The target is an anti-sigma regulatory factor, a Ser/Thr protein kinase from Actinokineospora; the sequence used may represent a single domain. Its binding site is mostly helical and comprises a cluster of arginines, an acidic stretch surrounding a leucine, and a hydrophobic patch with a tryptophan next to a loop.

Target sequence: MGESAGSWSLSVPGVPASVAVTRRTLRSWLTKSGIACGLIDDVVLCASEAVTNAIQHGYRGAEGTVLVSVHLADEGVVLTVVDEGDWLPTQDGIGVSHGWGLPLIEAICRTVDLTRTLGKTVLTARLGMAT

Starting minibinder, 72 residues: PSSEELAKEIMERFKKEAREEFSKAKDPDEILDIYQEYKQKFKKEAEEKGISYEAALKQMLSFQKFFRDVLN

Predicted structure:
Amino acid sequence: MGESAGSWSLSVPGVPASVAVTRRTLRSWLTKSGIACGLIDDVVLCASEAVTNAIQHGYRGAEGTVLVSVHLADEGVVLTVVDEGDWLPTQDGIGVSHGWGLPLIEAICRTVDLTRTLGKTVLTARLGMAT
Amino acid sequence: PSSEELAKEIMERFKKEAREEFSKAKDPDEILDIYQEYKQKFKKEAEEKGISYEAALKQMLSFQKFFRDVLN
């Protein structure tokens, strides 16, 4: 786990218990960072959805690692979730869950980018105080 | 009933149940835990009843908004 005034990161195993760990640890850090409570709630919700999706799409669960990063920027909050697990492709296109994960994240965020290359999936979401 | 009508009926029931559990929650993380439980319950019931993806997603977006309003 890495922390600084404007940056936070956490590496967790790809297991269901990691969702709650990520959520509570991230909320603790965000509360100290002085951003609005409503934005904290949205970031934590988005991170929870993104980590859940990363875990659900990892083929081997506990063998995968999920890296979660949050950066506080002038225009808002940037969340990044990296799954380096060994995914089996699905028929839903980008390799996000079978339905609702990505649209639900998109409804909260200003932007969501999802990139998948050679066993690595990177989701980048931007939340809050946009121009 | 159509997928849209059935999805709406299921979601209205879950919103009522979730609101009761939200009122007992001690902090926002507990509220989020309850929200995630009901999201999974809805997903499972929608699949079991053959509700279309579009109808289910529409109701899940409504539930997310409902949850975010509770936190506000």

All structures and outcomes described here are computational predictions, and none has been tested experimentally.

Initially, binder helix 2 runs from target Arg23, Arg24 and Arg27 past Glu49 to Trp100. Binder helix 3 covers target Trp100, Pro103, Leu104 and Ile108 and reaches Asp41, Asp42 and Leu45. Each variant is made from, and compared with, the current lead, beginning with this design.

The variant p.Asp29Glu + p.Phe42Val is predicted to be neutral, and the lead is unchanged. Binder Glu29 preserves the aspartate's salt bridges to target Arg23 and Arg27. The smaller Val42 loses contact with target Trp100, while binder Gln36 gains a hydrogen bond to target Ser48, so gains and losses may offset each other.

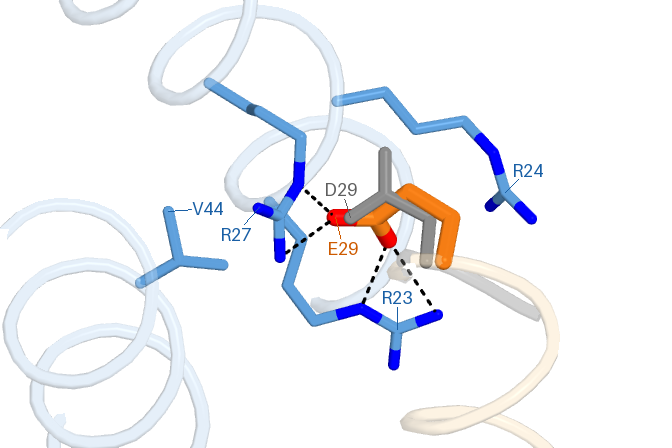
Binder p.Asp29Glu near target Arg23, Arg24 and Arg27, with the old side chain gray, the new one orange and target residues blue. These views use one predicted model apiece and draw its polar contacts as dashes; the discussion ignores those that don't recur across predictions.

With p.Asp27Trp + p.Lys43Asn + p.Tyr53Val + p.Arg68Gln, the design ranks far worse and cannot be placed reliably on the target. In the lead, binder Lys43 and Tyr53 lie against target Trp100, Tyr53 hydrogen-bonds to the target Gly99 backbone, and Arg68 pairs with target Asp42; binder Asp27 has no stable contact. Losing several anchors is a plausible cause, but no single mutation can be blamed.

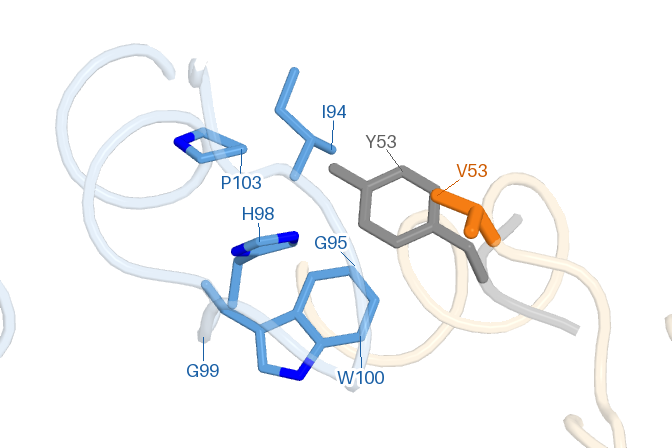
Binder p.Tyr53Val beside target Gly99, Trp100 and Pro103.

For p.Phe42Trp + p.Gln64Trp, the modelled interface deteriorates sharply. Binder residue 42 still meets target Trp100. On helix 3, Trp64 retains the contacts with target Leu45 and Ile108 but loses the glutamine's packing and backbone hydrogen bond with target Leu104. Binder Phe67 and Arg68 also stop touching Leu45, suggesting that the indole crowds its neighbours.

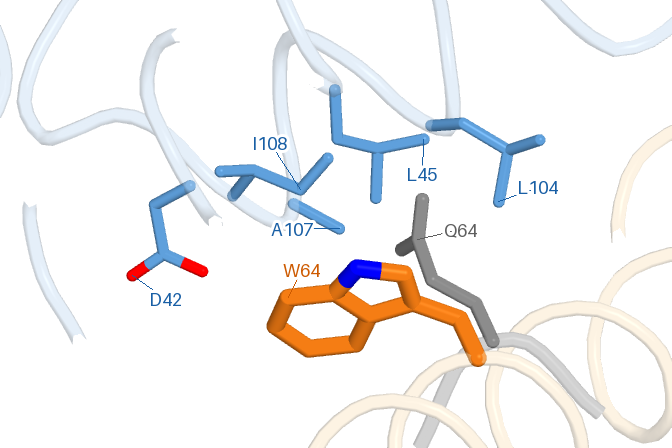
Binder p.Gln64Trp among target Leu45, Leu104 and Ile108.

The mutation p.Ile31Lys ranks better and gives the new lead. Neither side chain at this helix 2 position contacts the target consistently, so the contacts do not explain the gain.

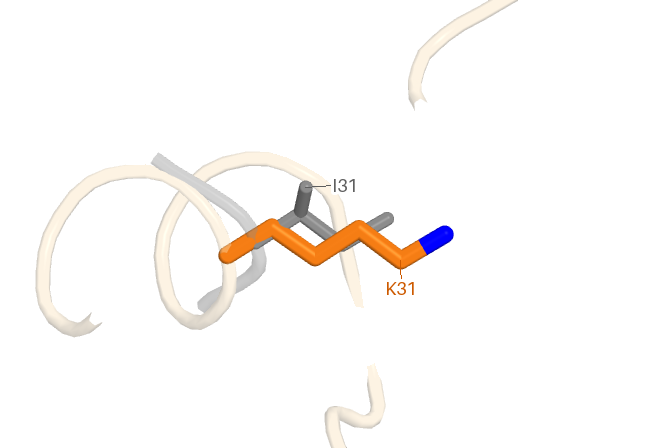
Binder p.Ile31Lys, with no target residue close enough to draw.

The mutation p.Gln64Phe is predicted to be strongly deleterious. The ring touches target Leu45, Leu104, Ala107 and Ile108, but cannot reproduce the amide's hydrogen bond to the Leu104 backbone. Binder Met60, Arg68 and Leu71 also lose packing contacts. Added hydrophobic surface apparently does not compensate, even in these largely apolar surroundings.

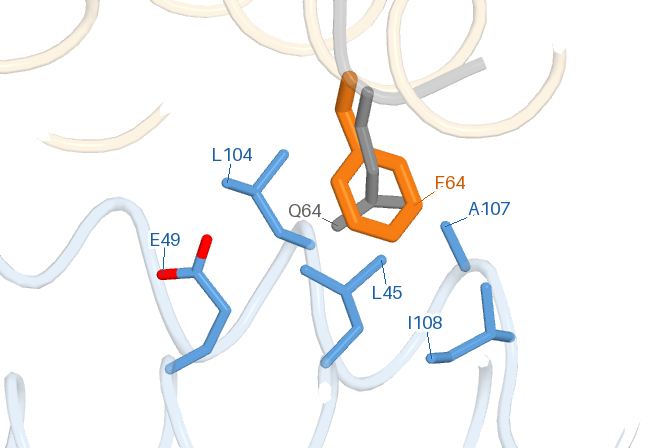
Binder p.Gln64Phe with target Leu45, Leu104, Ala107 and Ile108.

Introducing p.Asp29Trp is expected to reduce affinity greatly. Binder Asp29 forms salt bridges with target Arg24 and Arg27 in the current lead, whereas the variant has no well-defined binding mode. The cause could be lost charge, added bulk or both.

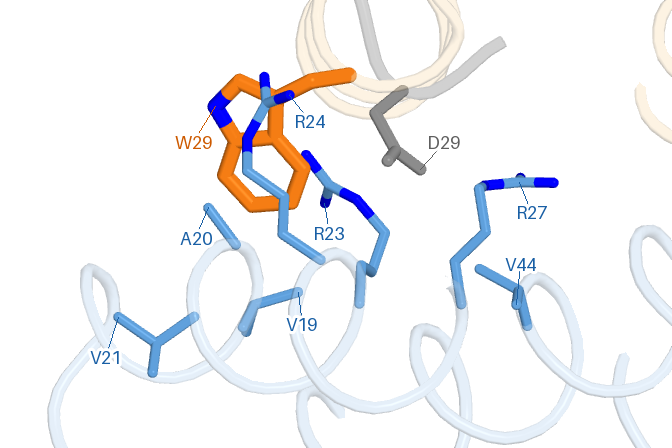
Binder p.Asp29Trp, superimposed on the earlier design's pose, near target Arg23, Arg24 and Arg27.

The combination p.Asp33Glu + p.Phe42Trp + p.Glu47Val + p.Gln64Tyr is far inferior by the score. Binder Glu33 keeps the salt bridges to target Arg23 and Arg24, and Trp42 stays against target Trp100. However, binder residues 47, 53 and 64 lose their hydrogen bonds to the backbone of target Ser97, Gly99 and Leu104, respectively, although binder Lys43 takes over the Ser97 bond. The result fits the other aromatic replacements of Gln64 without isolating that mutation.

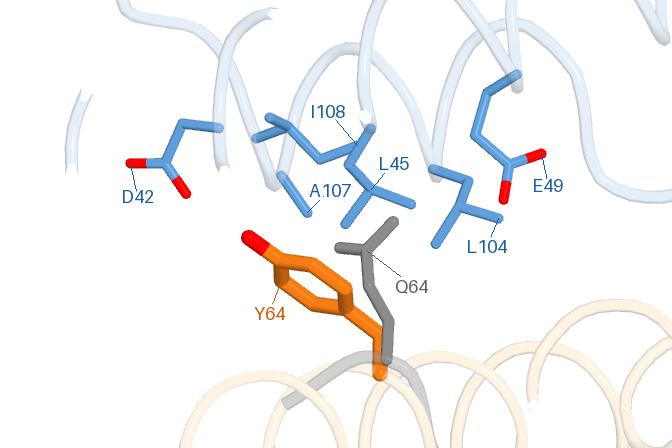
Binder p.Gln64Tyr beside target Leu45, Leu104 and Ile108.

The pair p.Glu9Lys + p.Lys43Gln leaves the ranking essentially unchanged and is not retained. Binder residue 9, on helix 1, stays out of the interface. Gln43 gives up target Val96 but remains against Trp100, suggesting that this contact needs no positive charge.

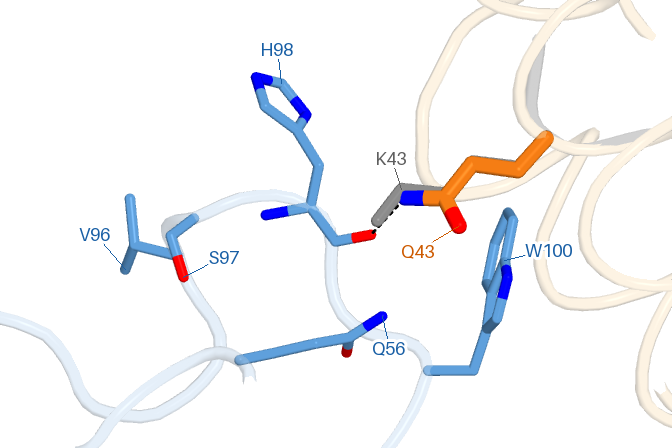
Binder p.Lys43Gln near target Val96 and Trp100.

With p.Arg68Phe, the modelled interface deteriorates markedly. The phenylalanine on helix 3 keeps contact with target Leu45 and adds Ile108, but the salt bridge to target Asp42 disappears. Arginine probably suits this boundary because it offers both an aliphatic stem and a charged tip.

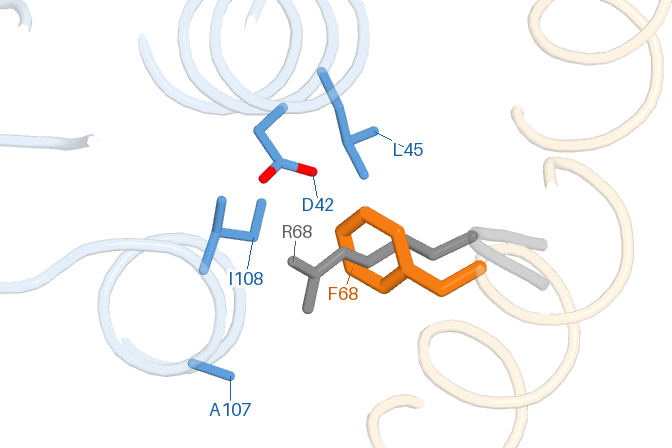
Binder p.Arg68Phe with target Asp42, Leu45 and Ile108.

The variant p.Asp29Thr + p.Leu32Tyr + p.Tyr53Trp + p.Leu57Ala ranks much worse, and its position on the target is uncertain. In the lead, binder Asp29 and Leu32 engage the target arginines, while Tyr53 and Leu57 cover the region of target Gly99, Trp100 and Pro103. Both ends of the interface change together, so their effects cannot be separated.

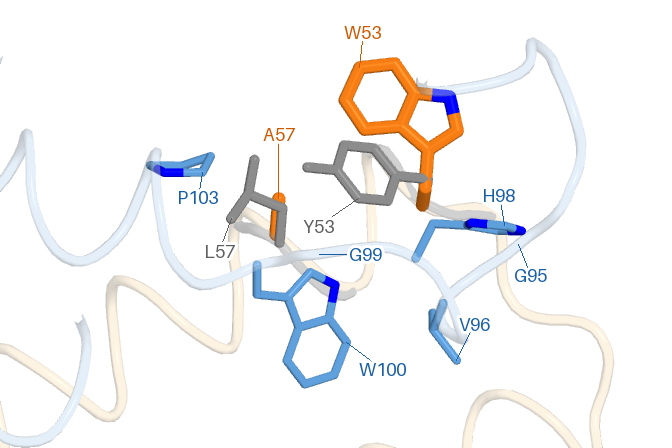
Binder p.Tyr53Trp + p.Leu57Ala, overlaid on the earlier design's pose, with target Gly99, Trp100 and Pro103.

The mutation p.Met60Leu is predicted to be neutral and is not carried forward. Leucine on helix 3 maintains contact with target Trp100 but not Leu104, and binder Phe42 loses its contact with Trp100. This position seems to tolerate another hydrophobic residue of similar size.

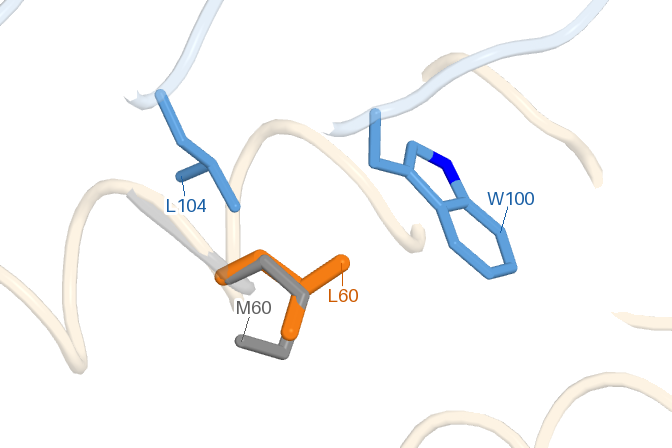
Binder p.Met60Leu beside target Trp100 and Leu104.

With p.Gln36Asp + p.Asn72Gln, the modelled interface improves, and this variant becomes the current lead. On helix 2, binder residue 36 exchanges a hydrogen bond to target Ser48 for a salt bridge to Arg23, and binder Gln64 gains a hydrogen bond to target Glu49. The binder's terminal residue 72 makes no lasting contact in either form, so the new charge pair is the likelier contributor, though it is not tested alone.

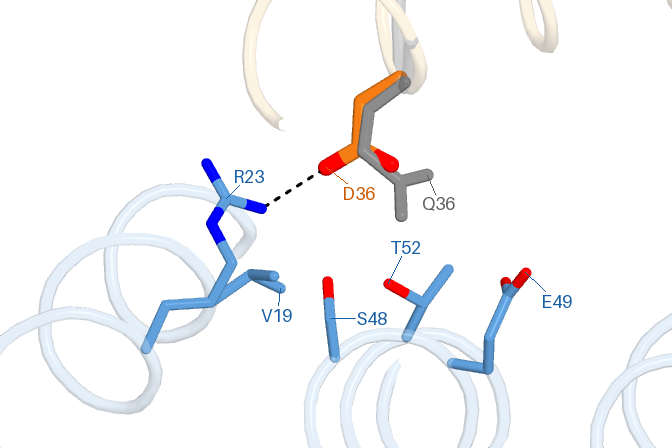
Binder p.Gln36Asp near target Arg23, Ser48 and Glu49.

The pair p.Leu32His + p.Phe67Ile is expected to reduce affinity. Binder His32 keeps the contacts with target Arg23 and Leu45, adds Val44 and hydrogen-bonds to Ser48, but Ile67 only grazes target Leu45, on which the phenylalanine rests. Poorer coverage of Leu45, or the cost of burying a polar histidine, may outweigh the additions.

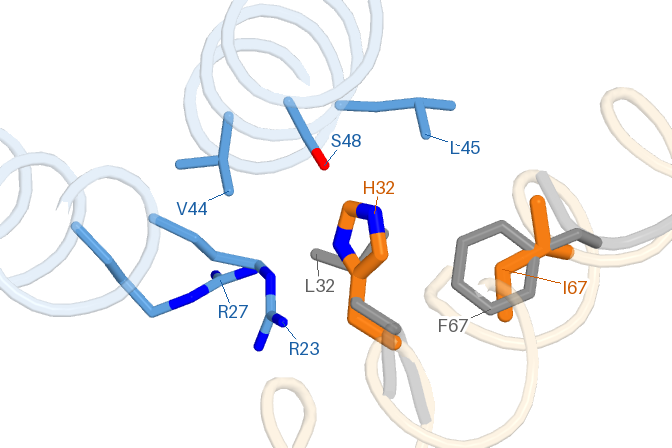
Binder p.Leu32His + p.Phe67Ile with target Arg23, Val44, Leu45 and Ser48.

The mutation p.Asp29Ala ranks about level with the lead, which is kept. Alanine forfeits the salt bridge to target Arg27 and scarcely reaches Arg24 or Arg27. The charge thus appears dispensable, at least with binder Asp36 present, which points to bulk as the likelier problem with tryptophan here.

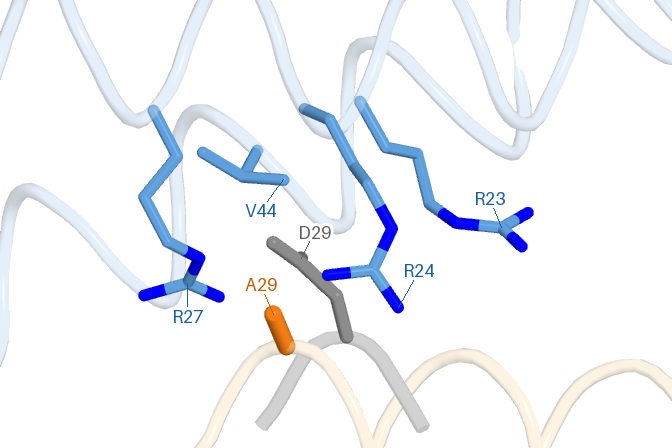
Binder p.Asp29Ala facing target Arg23, Arg24 and Arg27.

The combination p.Asp29Glu + p.Asp33Gln + p.Ser52Thr + p.Leu57Ile is superior by the score and is adopted as the lead. The salt bridge from binder residue 29 moves from target Arg27 to Arg23, while Gln33 gives up the aspartate's bridges to Arg23 and Arg24. Binder Ile57 touches target Trp100 as well as Pro103, and loop residue 52 remains without a stable contact. The gain may reflect rearranged charges, fuller coverage of Trp100 or both.

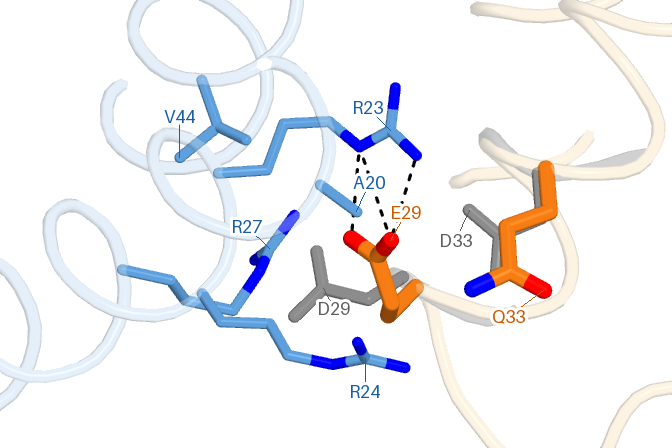
Binder p.Asp29Glu + p.Asp33Gln beside target Arg23, Arg24 and Arg27.

For p.Pro28Ser + p.Leu32Phe + p.Lys43Gln + p.Ile57Leu, little change in affinity is expected, and the lead stands. Binder Ser28 replaces the proline's packing against target Arg27 with a hydrogen bond, and Phe32 extends from target Arg23 to Val44, Leu45 and Ser48. Binder residues 43 and 57 both lose target Trp100, which may cancel any benefit.

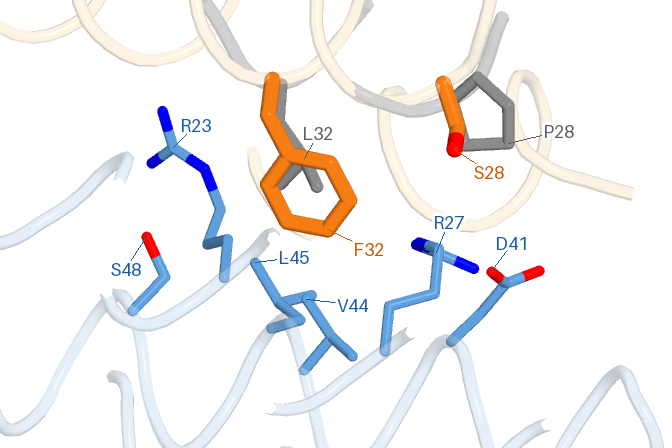
Binder p.Pro28Ser + p.Leu32Phe with target Arg23, Arg27, Val44, Leu45 and Ser48.

The pair p.Glu29Tyr + p.Lys43Trp is predicted to be highly deleterious, and no dependable binding geometry emerges. Large rings replace binder Glu29, which pairs with target Arg23, and Lys43, which lies along target Trp100. Crowding at position 29 would agree with the earlier tryptophan result, but either mutation could be responsible.

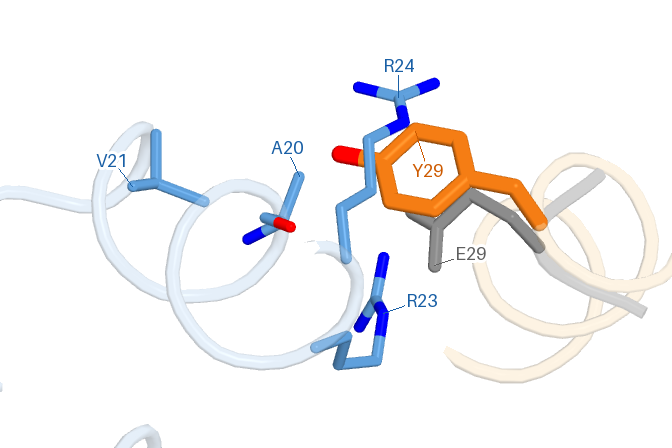
Binder p.Glu29Tyr, superimposed on the earlier design's pose, near target Ala20, Arg23 and Arg24.

The best design overall carries p.Asp29Glu + p.Ile31Lys + p.Asp33Gln + p.Gln36Asp + p.Ser52Thr + p.Leu57Ile + p.Asn72Gln. It ranks far better than the starting design, and its interface is predicted with confidence.

Final sequence: PSSEELAKEIMERFKKEAREEFSKAKDPEEKLQIYDEYKQKFKKEAEEKGITYEAAIKQMLSFQKFFRDVLQ

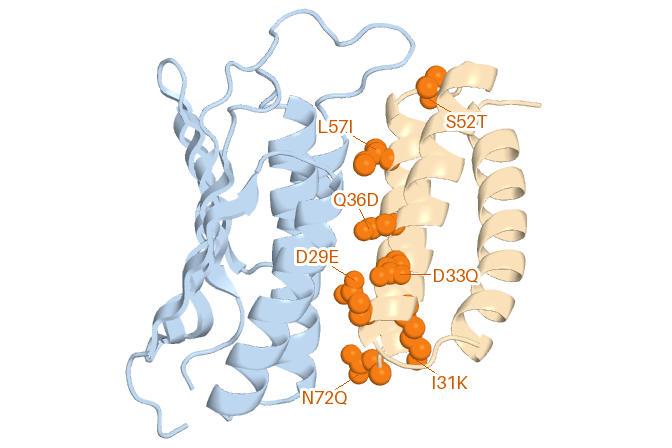
The final complex, with the target pale blue, the binder pale orange and side chains that differ from the start as orange spheres.

The predictions favor a binder that combines hydrophobic coverage with well-placed polar groups. Binder Phe42, Lys43, Ala56, Ile57, Met60 and Leu61 supply apolar surface around target Trp100, Pro103 and Leu104, with some latitude at positions 42, 43 and 60, while Tyr53 hydrogen-bonds to the adjoining target backbone. Binder Tyr35 and Phe67 cover target Leu45, and Lys39 complements target Glu49. The clearest preferences are for glutamine at binder position 64, hydrogen-bonded to target Glu49 and the Leu104 backbone, and arginine at 68, paired with target Asp42.

Opposite target Arg23, the favored arrangement is binder Leu32 flanked by acidic Glu29 and Asp36, although not every acid facing the arginine cluster appears necessary. Lysine is preferred to isoleucine at binder position 31 despite making no steady contact. The predictions argue against aromatic residues at positions 29, 64 and 68, and against trading the polar interactions of the latter two for extra hydrophobic contact.